A binder for this site has to cover greasy side chains while making peace with the charged ones beside them. The target, a SMODS and SLOG-associating 2TM effector domain-containing protein from Cyanophyceae, presents a largely helical surface where leucines and aromatic rings mingle with arginines and glutamates. Shielding the former from water is favorable, but burying the latter without a partner is costly.

The target sequence: MPERNELREAQEALQKELGLCADRFTHECKLNQRWDLGLTAAAIVFTLLTAVTGTLEDGSLLPGKYQKILTGVFGAISVAIQSAVTKFPVQERARSYRRLRNEMYILQQDLQGLDEAKAGEDLKTIRSQYTKMLRDEVEMP

The starting design, a 65-residue minibinder: LKKILKKLYDYFQGDPEDADYTKEMEELNKDDPNSEPVRVLRRMGSNGLREPVKIILKILIKIFD

Predicted structure:
């Protein structure tokens, strides 16, 4: 019965690989969501700081010209953050990782429901889909 | 200010578990250490913002130390 043992071992290995990929994609989805929230919050905070320091009387918070320099620094930081969000689509990346995670879960479900009569051919199909999803991650923006 | 910068660093860089997923995948594919799943997991986590922000935060933490 070496063929049956080899098939079972291949199925178990693929199940573990799908689980690892799903967990990794979940982690990346959460991280990209943190970047989205963190950058958005930072942009709002520095924009507000720019507005506050720009409307206060000279010398209210800092002596002389330093208040104007601080306003300029806050404004520059806000613009840099907004530019970074435009160039690095963390929301799109988070959605893509969620989709890939869900697809890995579907493959795990399909793997658990294999028909013994077609197990070898169904396993090849699942592995092909798995490889496609790995390529989709590589092509992510 | 140093505490805040360290909290921001941890928030944006995520947990250190990324290496654990890659190591487990390498163990599953130890017969082919350059297989596609292993290569993909080794590459993951690199985005265009992570390294520049990591460098900037490390520099800021060092300045305010």
């Amino acid at each position: 019965m070496p063929e049956r043992n080899e098939l079972r071992e291949a199925q178990e290995a693929l199940q573990k690989e799908l689980g690892l990929c799903a967990d990794r994609f979940t982690h990346e989805c959460k991280l990209n969501q943190r970047w989205d929230l963190g950058l958005t919050a930072a942009a709002i905070v520095f924009t507000l700081l720019t507005a506050v320091t720009g409307t206060l009387e000279d010398g209210s918070l800092l002596p002389g010209k330093y208040q104007k320099i601080l306003t300029g620094v806050f404004g520059a930081i806000s613009v840099a953050i907004q530019s970074a969000v435009t160039k690095f689509p963390v929301q799109e990346r988070a959605r893509s990782y969620r989709r890939l995670r869900n697809e890995m879960y579907i493959l795990q479900q399909d793997l658990q429901g294999l028909d013994e009569a077609k197990a070898g051919e169904d396993l090849k199909t699942i592995r092909s889909q798995y490889t496609k999803m790995l390529r989709d991650e590589v092509e992510m923006p | 200010l140093k505490k805040i910068l360290k909290k921001l660093y941890d928030y944006f860089q995520g947990d250190p578990e990324d290496a654990d997923y890659t190591k487990e995948m390498e163990e599953l594919n130890k017969d082919d250490p350059n297989s596609e799943p292993v290569r993909v997991l080794r590459r993951m986590g690199s985005n265009g913002l992570r390294e520049p922000v990591k460098i900037i935060l490390k520099i800021l933490i060092k300045i305010f130390d």

All structures and changes in binding described here are computational predictions, with no measurement to confirm them. Each mutant carries substitutions in the binder and is compared with the template, the best design so far.

## Met25Phe + Leu41Ile

Met25, on the binder's second helix, rests against target Glu17 and Leu20, while Leu41, on the third, meets target Arg24. The mutant ranks lower than the starting design and cannot be placed reliably on the target. A rigid ring at 25 or a side chain branched nearer the backbone at 41 may fit poorly, but the two effects cannot be separated.

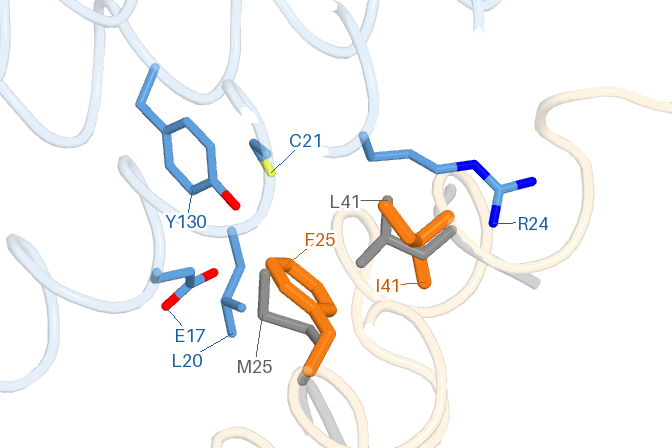
Met25Phe + Leu41Ile, with old side chains in gray, new ones in orange, and target Glu17, Leu20, Cys21, Arg24 and Tyr130 in blue. Dashes in these pictures mark polar contacts in a single prediction; the text counts only contacts that most of the models share.

## Glu36Asn + Arg43Lys

Both positions lie on the third helix. Glu36 touches target Leu134, and Arg43 forms a salt bridge with target Glu137 while leaning on Val138. The pair is expected to reduce affinity, and the binding mode becomes uncertain. Lysine keeps the charge, so arginine's reach and hydrogen bonding may matter, as may the length of the residue at 36.

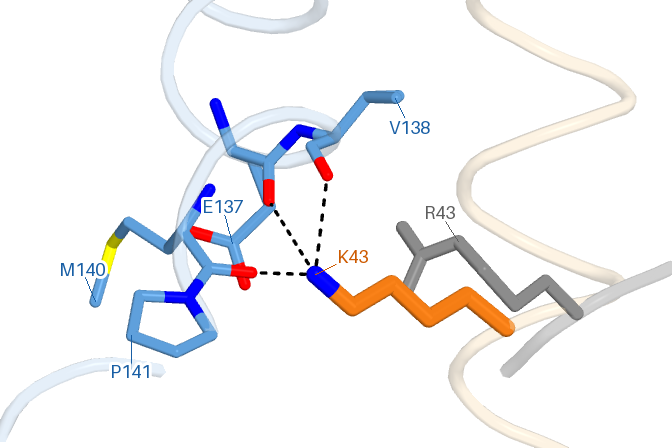
Arg43Lys beside target Glu137, Val138, Met140 and Pro141.

## Met25Phe + Arg50Asn

Met25 contacts target Glu17 and Leu20. Arg50, on the fourth helix, pairs with target Glu28 and lies against Leu31 and Trp35, though it is also near the positively charged target Arg24. This is a far poorer predicted binder, with no dependable bound structure. Asparagine cannot form the salt bridge, which plausibly adds to any cost of Met25Phe.

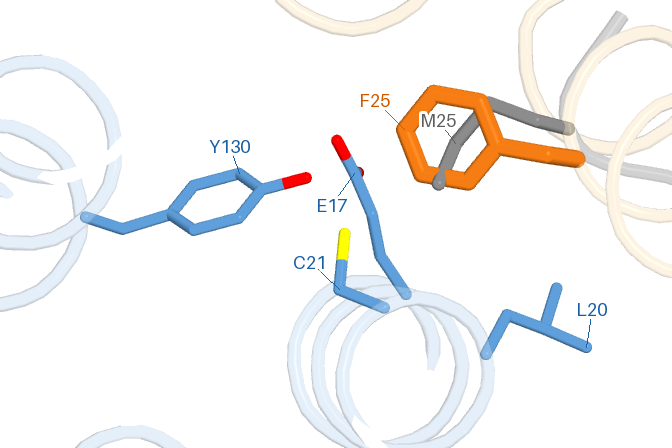
Met25Phe among target Glu17, Leu20, Cys21 and Tyr130.

## Pro37Glu + Leu49Trp

Pro37, on the third helix, sits against target Tyr130 and Leu134, and Leu49, on the fourth, against target Trp35 and Phe88. The mutant ranks lower.

Both new residues keep those partners. The tryptophan adds target Val90, and the glutamate gains a salt bridge with target Arg127 but approaches the like charge of target Glu17. That repulsion, along with lost packing by binder Glu36 and Arg43, may outweigh the gains.

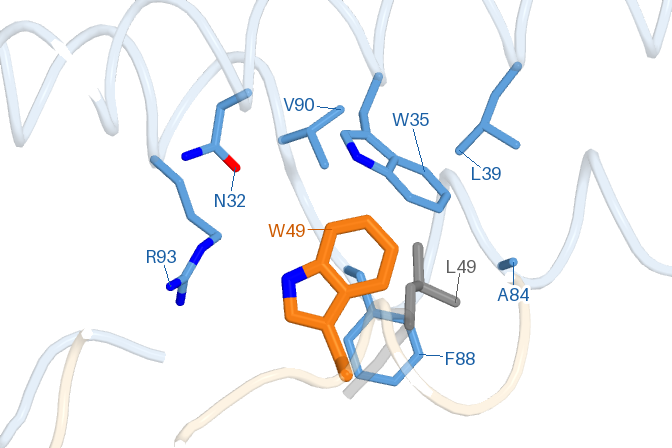
Leu49Trp with surrounding target residues, including Trp35, Phe88 and Val90.

## Tyr11Phe + Tyr21Gln + Glu36Phe

Tyr11, on the first helix, lies along target Arg34 and hydrogen bonds to its backbone. Tyr21, on the second, covers target Asp23 and Arg24, and binder Glu36 meets target Leu134. A large drop in affinity is expected, and no clear binding mode emerges. Losing one tyrosine's hydroxyl and the other's ring could loosen two helices at once.

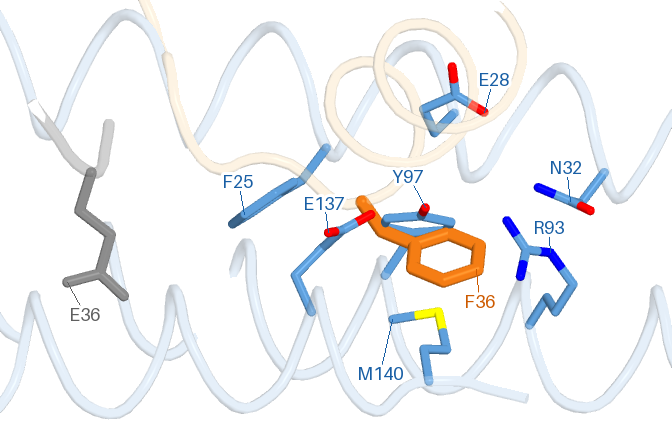
Glu36Phe, with the mutant laid onto the template's pose, and target residues including Phe25, Glu28 and Tyr97.

## Asp10Asn + Met25Arg

Asp10, on the first helix, only grazes target Arg34, whereas Met25 lies against target Glu17 and Leu20. The mutant ranks far lower, and its placement is uncertain. Arginine could in principle pair with the target glutamate, but its charged tip may be a poor neighbor for the leucine.

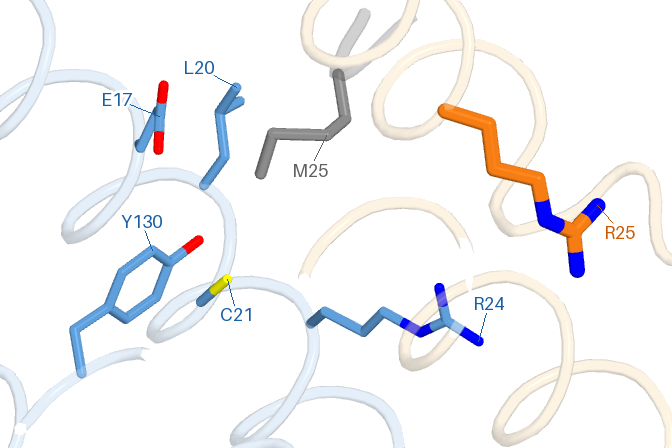
Met25Arg near target Glu17, Leu20, Cys21, Arg24 and Tyr130.

## Tyr11Gln + Leu28Ala

Tyr11 holds target Arg34 through packing and a hydrogen bond, and Leu28, on the second helix, touches target Lys16 and Glu17. The result is a poorer predicted binder whose contacts cannot be trusted. Charged side chains have nonpolar stems, and both substitutions probably leave those stems less well covered.

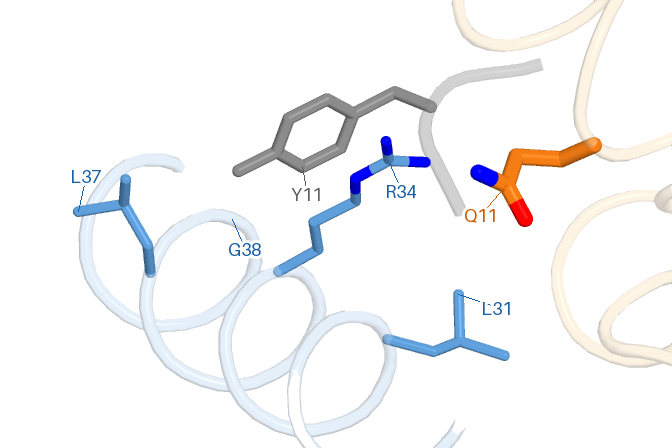
Tyr11Gln, overlaid on the template's pose, with target Leu31, Arg34, Leu37 and Gly38.

## Phe12Ala + Asp18Ser

Phe12, on the first helix, nestles against target Trp35 and Gly38, and its backbone hydrogen bonds to that tryptophan. Asp18, on the second, makes a salt bridge with target Arg24 and a hydrogen bond with target His27. These substitutions are expected to reduce affinity sharply. No reliable complex is predicted, perhaps because an aromatic anchor and a charge pair disappear together.

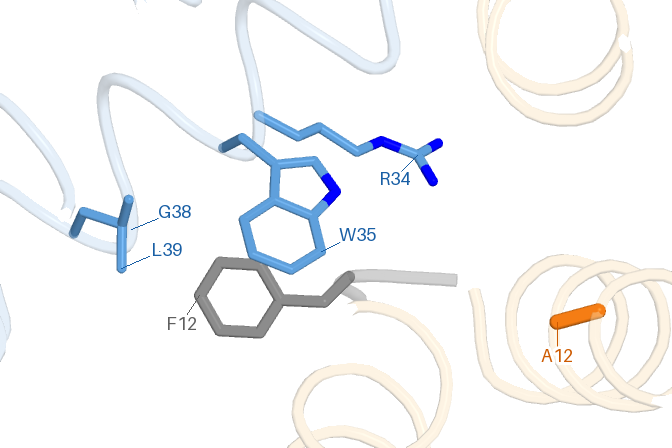
Phe12Ala, overlaid on the template's pose, with target Arg34, Trp35, Gly38 and Leu39.

## Glu24Lys + Gly45Gln + Asn47Pro

Binder Glu24, on the second helix, leans on target Leu20. In the loop after the third helix, Gly45 brushes target Arg24, and Asn47 skims target Asn32 and Arg93. The mutant ranks far lower and finds no convincing position. Replacing glycine and adding proline could distort the loop, though the charge reversal may also contribute.

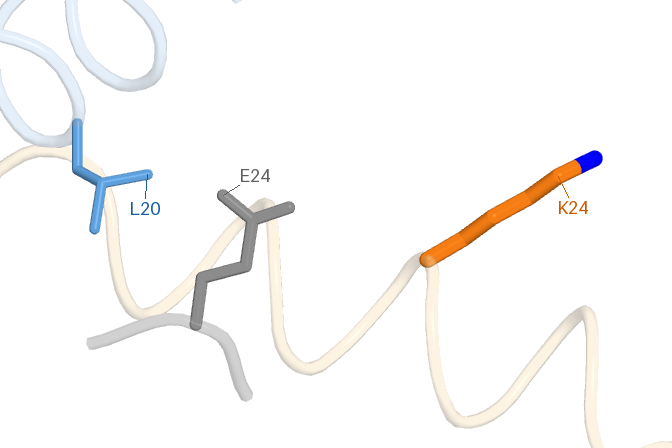
Glu24Lys, overlaid on the template's pose, beside target Leu20.

## Tyr21Phe + Glu24Gly

These binder residues are one helical turn apart, with Tyr21 against target Asp23 and Arg24, and Glu24 against target Leu20. The mutant is a much poorer predicted binder, with an unresolved binding mode. Glycine removes a contacting side chain and tends to destabilize helices, making it a reasonable suspect, although the missing hydroxyl cannot be cleared.

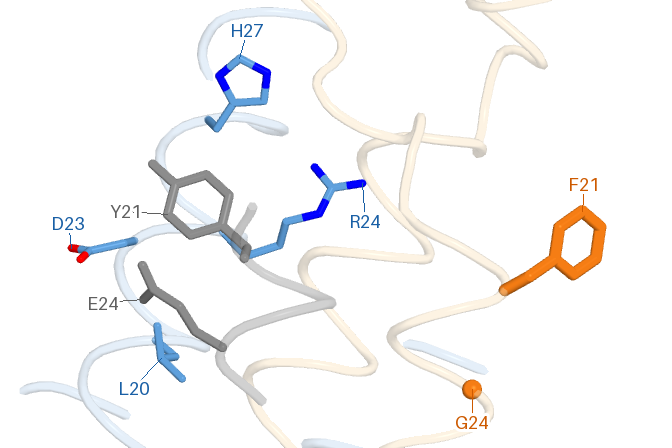
Tyr21Phe + Glu24Gly, overlaid on the template's pose, with target Leu20, Asp23, Arg24 and His27.

## Lys7Ile + Gln13Ile

On the first helix, Lys7 has no lasting contact with the target, and Gln13 just reaches target Leu31. This mutant ranks higher and replaces the starting design as the template.

Ile7 makes no steady contact either, and Ile13 only grazes target Trp35. Their neighbors, however, engage more fully: binder Tyr11 adds a backbone hydrogen bond to target Arg34 and contact with Gly38, while binder Phe12 reaches target Leu39. The isoleucines may act indirectly, by changing how the helix settles.

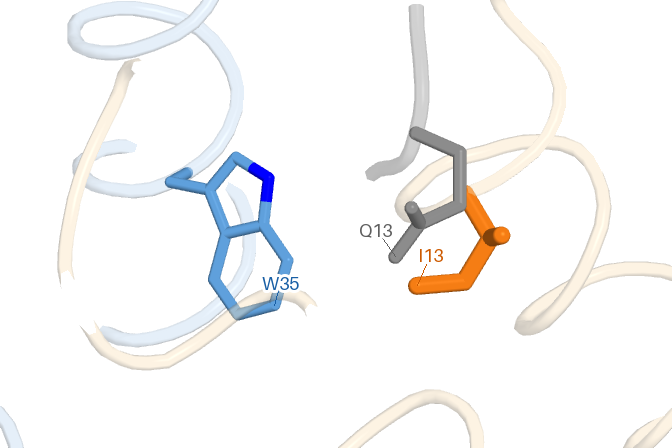
Gln13Ile beside target Trp35.

## Met44Glu + Leu49Met + Arg50Leu

Met44 extends from the loop after the third helix into a pocket of target Arg24, Phe25, Glu28, Tyr97 and Glu137. Binder Leu49 meets target Trp35 and Phe88, and binder Arg50 pairs with target Glu28. Affinity is expected to fall steeply.

The binder shifts, leaving Glu44 against only target Val138. Met49 retains target Phe88, and Leu50 touches target Trp35 and Phe88, but the salt bridge to Glu28 is gone. A pocket of aromatic and acidic residues is probably inhospitable to another negative charge.

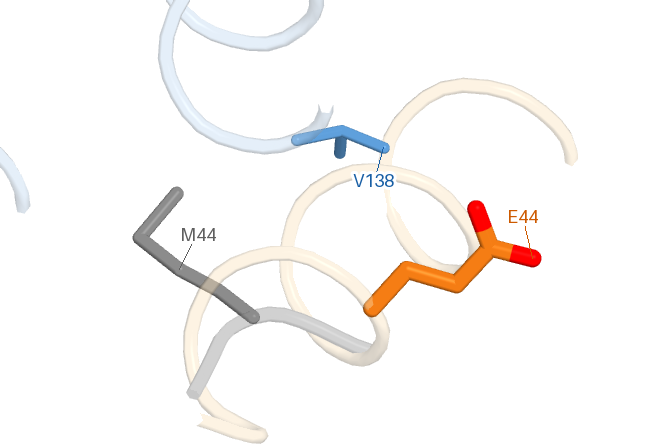
Met44Glu near target Val138, with the old binder laid onto the new pose.

## Asp20Lys + Val40Ala + Leu41Phe

Binder Asp20, on the second helix, has no regular target partner. On the third, Val40 touches target Leu134 and Leu41 touches target Arg24. The combination is expected to enhance affinity and becomes the template.

Phe41 spreads across target Leu20, Cys21 and Arg24, and its backbone hydrogen bonds to that arginine. Ala40 meets target Leu134 and Val138, binder Glu36 gains target Thr131 and Arg135, and binder Lys20 stays unengaged. A small residue beside a broad ring may seat the helix better, although no substitution can be credited alone.

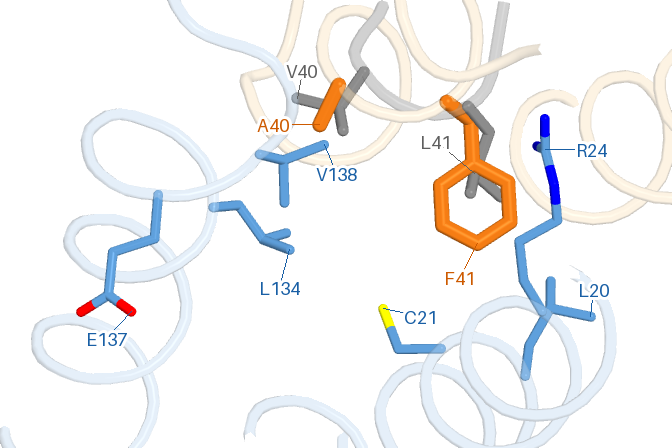
Val40Ala + Leu41Phe with target Leu20, Cys21, Arg24, Leu134, Glu137 and Val138.

## Phe12Gln + Asn29Arg + Leu49Lys

Phe12 now covers target Trp35, Gly38 and Leu39, while Leu49 contacts target Trp35, Ala84 and Phe88. Asn29, in the loop after the second helix, lightly touches target Glu17. The mutant ranks lower.

In a shifted complex, Gln12 has no stable contact and binder Tyr11 lets go of target Arg34. Arg29 forms a salt bridge with target Glu17, as does Lys49 with target Glu28, though close to target Arg24. The new charge pairs apparently cannot repay the lost nonpolar packing.

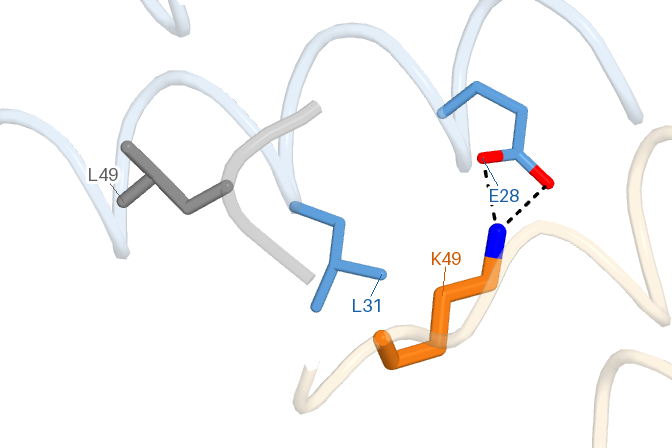
Leu49Lys with target Glu28 and Leu31, the old binder being laid onto the new pose.

## Tyr21Lys + Gly45Ala + Asn47Pro

In this template, Tyr21 spans target Leu20, Asp23, Arg24 and His27. The backbone of Gly45 hydrogen bonds to target Glu139, and Asn47 rests on target Val90 and Arg93. The substitutions give a far poorer predicted binder.

Lys21 and Ala45 make only glancing contacts, Pro47 makes no steady one, and binder Phe41 loses its hydrogen bond to target Arg24. Losing the broad ring and restricting the loop are both plausible causes.

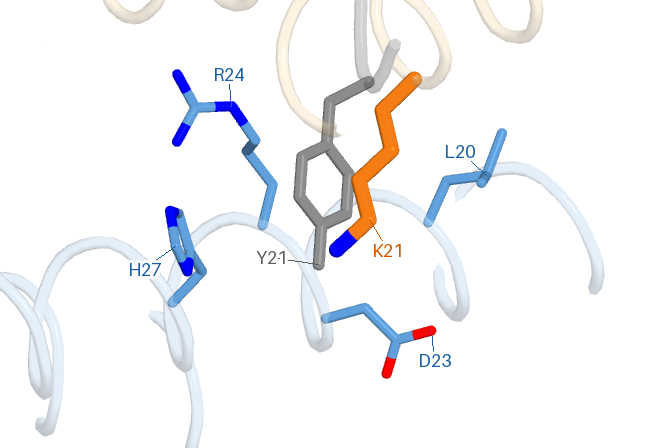
Tyr21Lys with target Leu20, Asp23, Arg24 and His27.

## Tyr11Phe + Met44Gln

Tyr11 hydrogen bonds with target Arg34 and lies against it and Gly38. Met44 fills its pocket around target Phe25 and Tyr97, with a backbone hydrogen bond to target Arg24. The pair is expected to reduce affinity.

Phe11 still touches target Arg34 but loses the hydrogen bonds, and Gln44 has no persistent contact. Glutamine is uncharged and close to methionine in size, which suggests that polarity, even without charge, suits this pocket poorly.

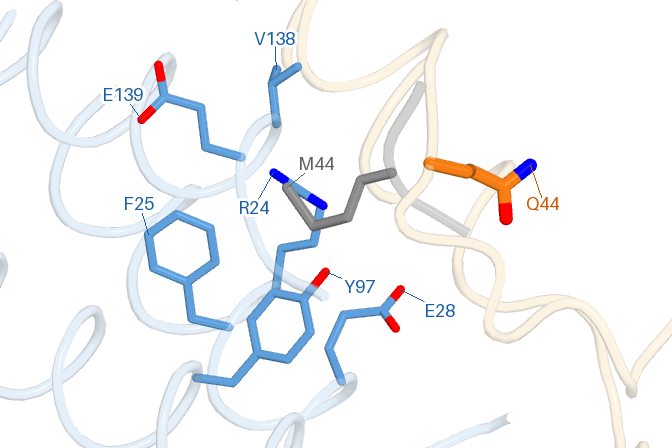
Met44Gln with target Arg24, Phe25, Glu28, Tyr97, Val138 and Glu139.

## Leu1Met + Ser46His

Leu1, at the binder's N-terminus, has no steady target contact. Ser46, in the loop after the third helix, hydrogen bonds through its backbone to target Arg93. The mutant is a better predicted binder and is carried forward.

Met1 remains unengaged, His46 merely brushes target Arg93 and Glu139, and binder Arg50 gains contact with target Trp35. These contacts do not clearly explain the improvement.

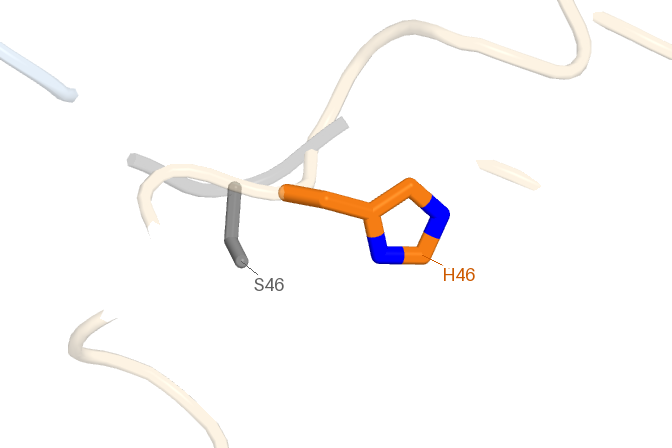
Ser46His, with no target residue close enough to be drawn.

## Phe12Lys + Glu24Phe

Phe12 sits on target Trp35, Gly38 and Leu39, and binder Glu24 on target Leu20. The mutant ranks far lower, without a trustworthy bound structure. Lysine probably suits the nonpolar patch poorly, in keeping with the alanine and glutamine mutants at 12, though the effect of the new ring at 24 is unknown.

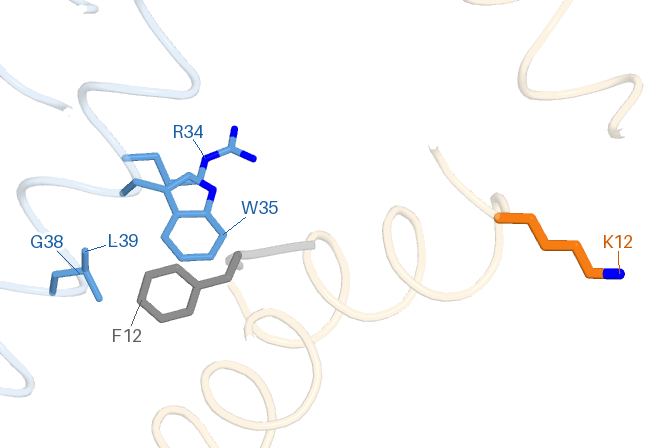
Phe12Lys, overlaid on the template's pose, with target Arg34, Trp35, Gly38 and Leu39.

## What this target wants

The best design combines Leu1Met + Lys7Ile + Gln13Ile + Asp20Lys + Val40Ala + Leu41Phe + Ser46His. It ranks far higher than the start, and its interface is predicted with confidence.

Its sequence: MKKILKILYDYFIGDPEDAKYTKEMEELNKDDPNSEPVRAFRRMGHNGLREPVKIILKILIKIFD

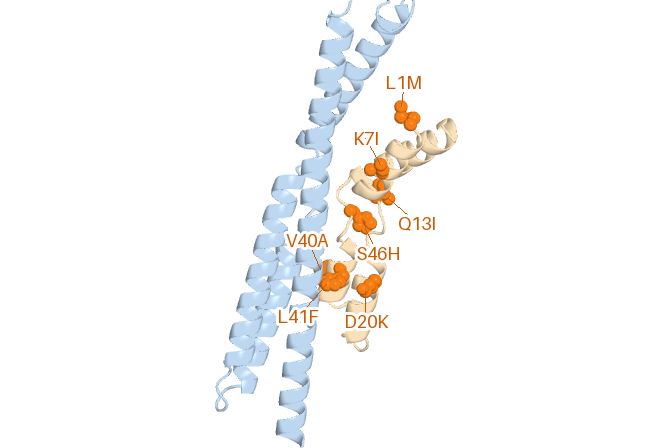
The final complex, with the target in pale blue, the binder in pale orange, and side chains that differ from the start as orange spheres.

The predictions favor nonpolar cover for target Trp35, supplied by binder Phe12, Leu49 and Val53, with binder Tyr11 hydrogen bonding to the target backbone nearby. Around target Leu20 and Arg24, they favor aromatic rings at binder positions 21 and 41, supported by a flexible Met25 and an acidic Asp18. Binder position 44 calls for a methionine-like side chain to reach target Phe25 and Tyr97, while the binder's compact Pro37 and Ala40 suit the surface at target Leu134.

Because the substitutions come in groups, each preference is an inference. Taken together, the predictions argue against polar or charged replacements at binder positions 12, 21, 25 and 44, against removing Tyr11 or Arg50, and against restricting the loop at Gly45 and Asn47. They favor keeping the existing nonpolar anchors over trading them for new salt bridges.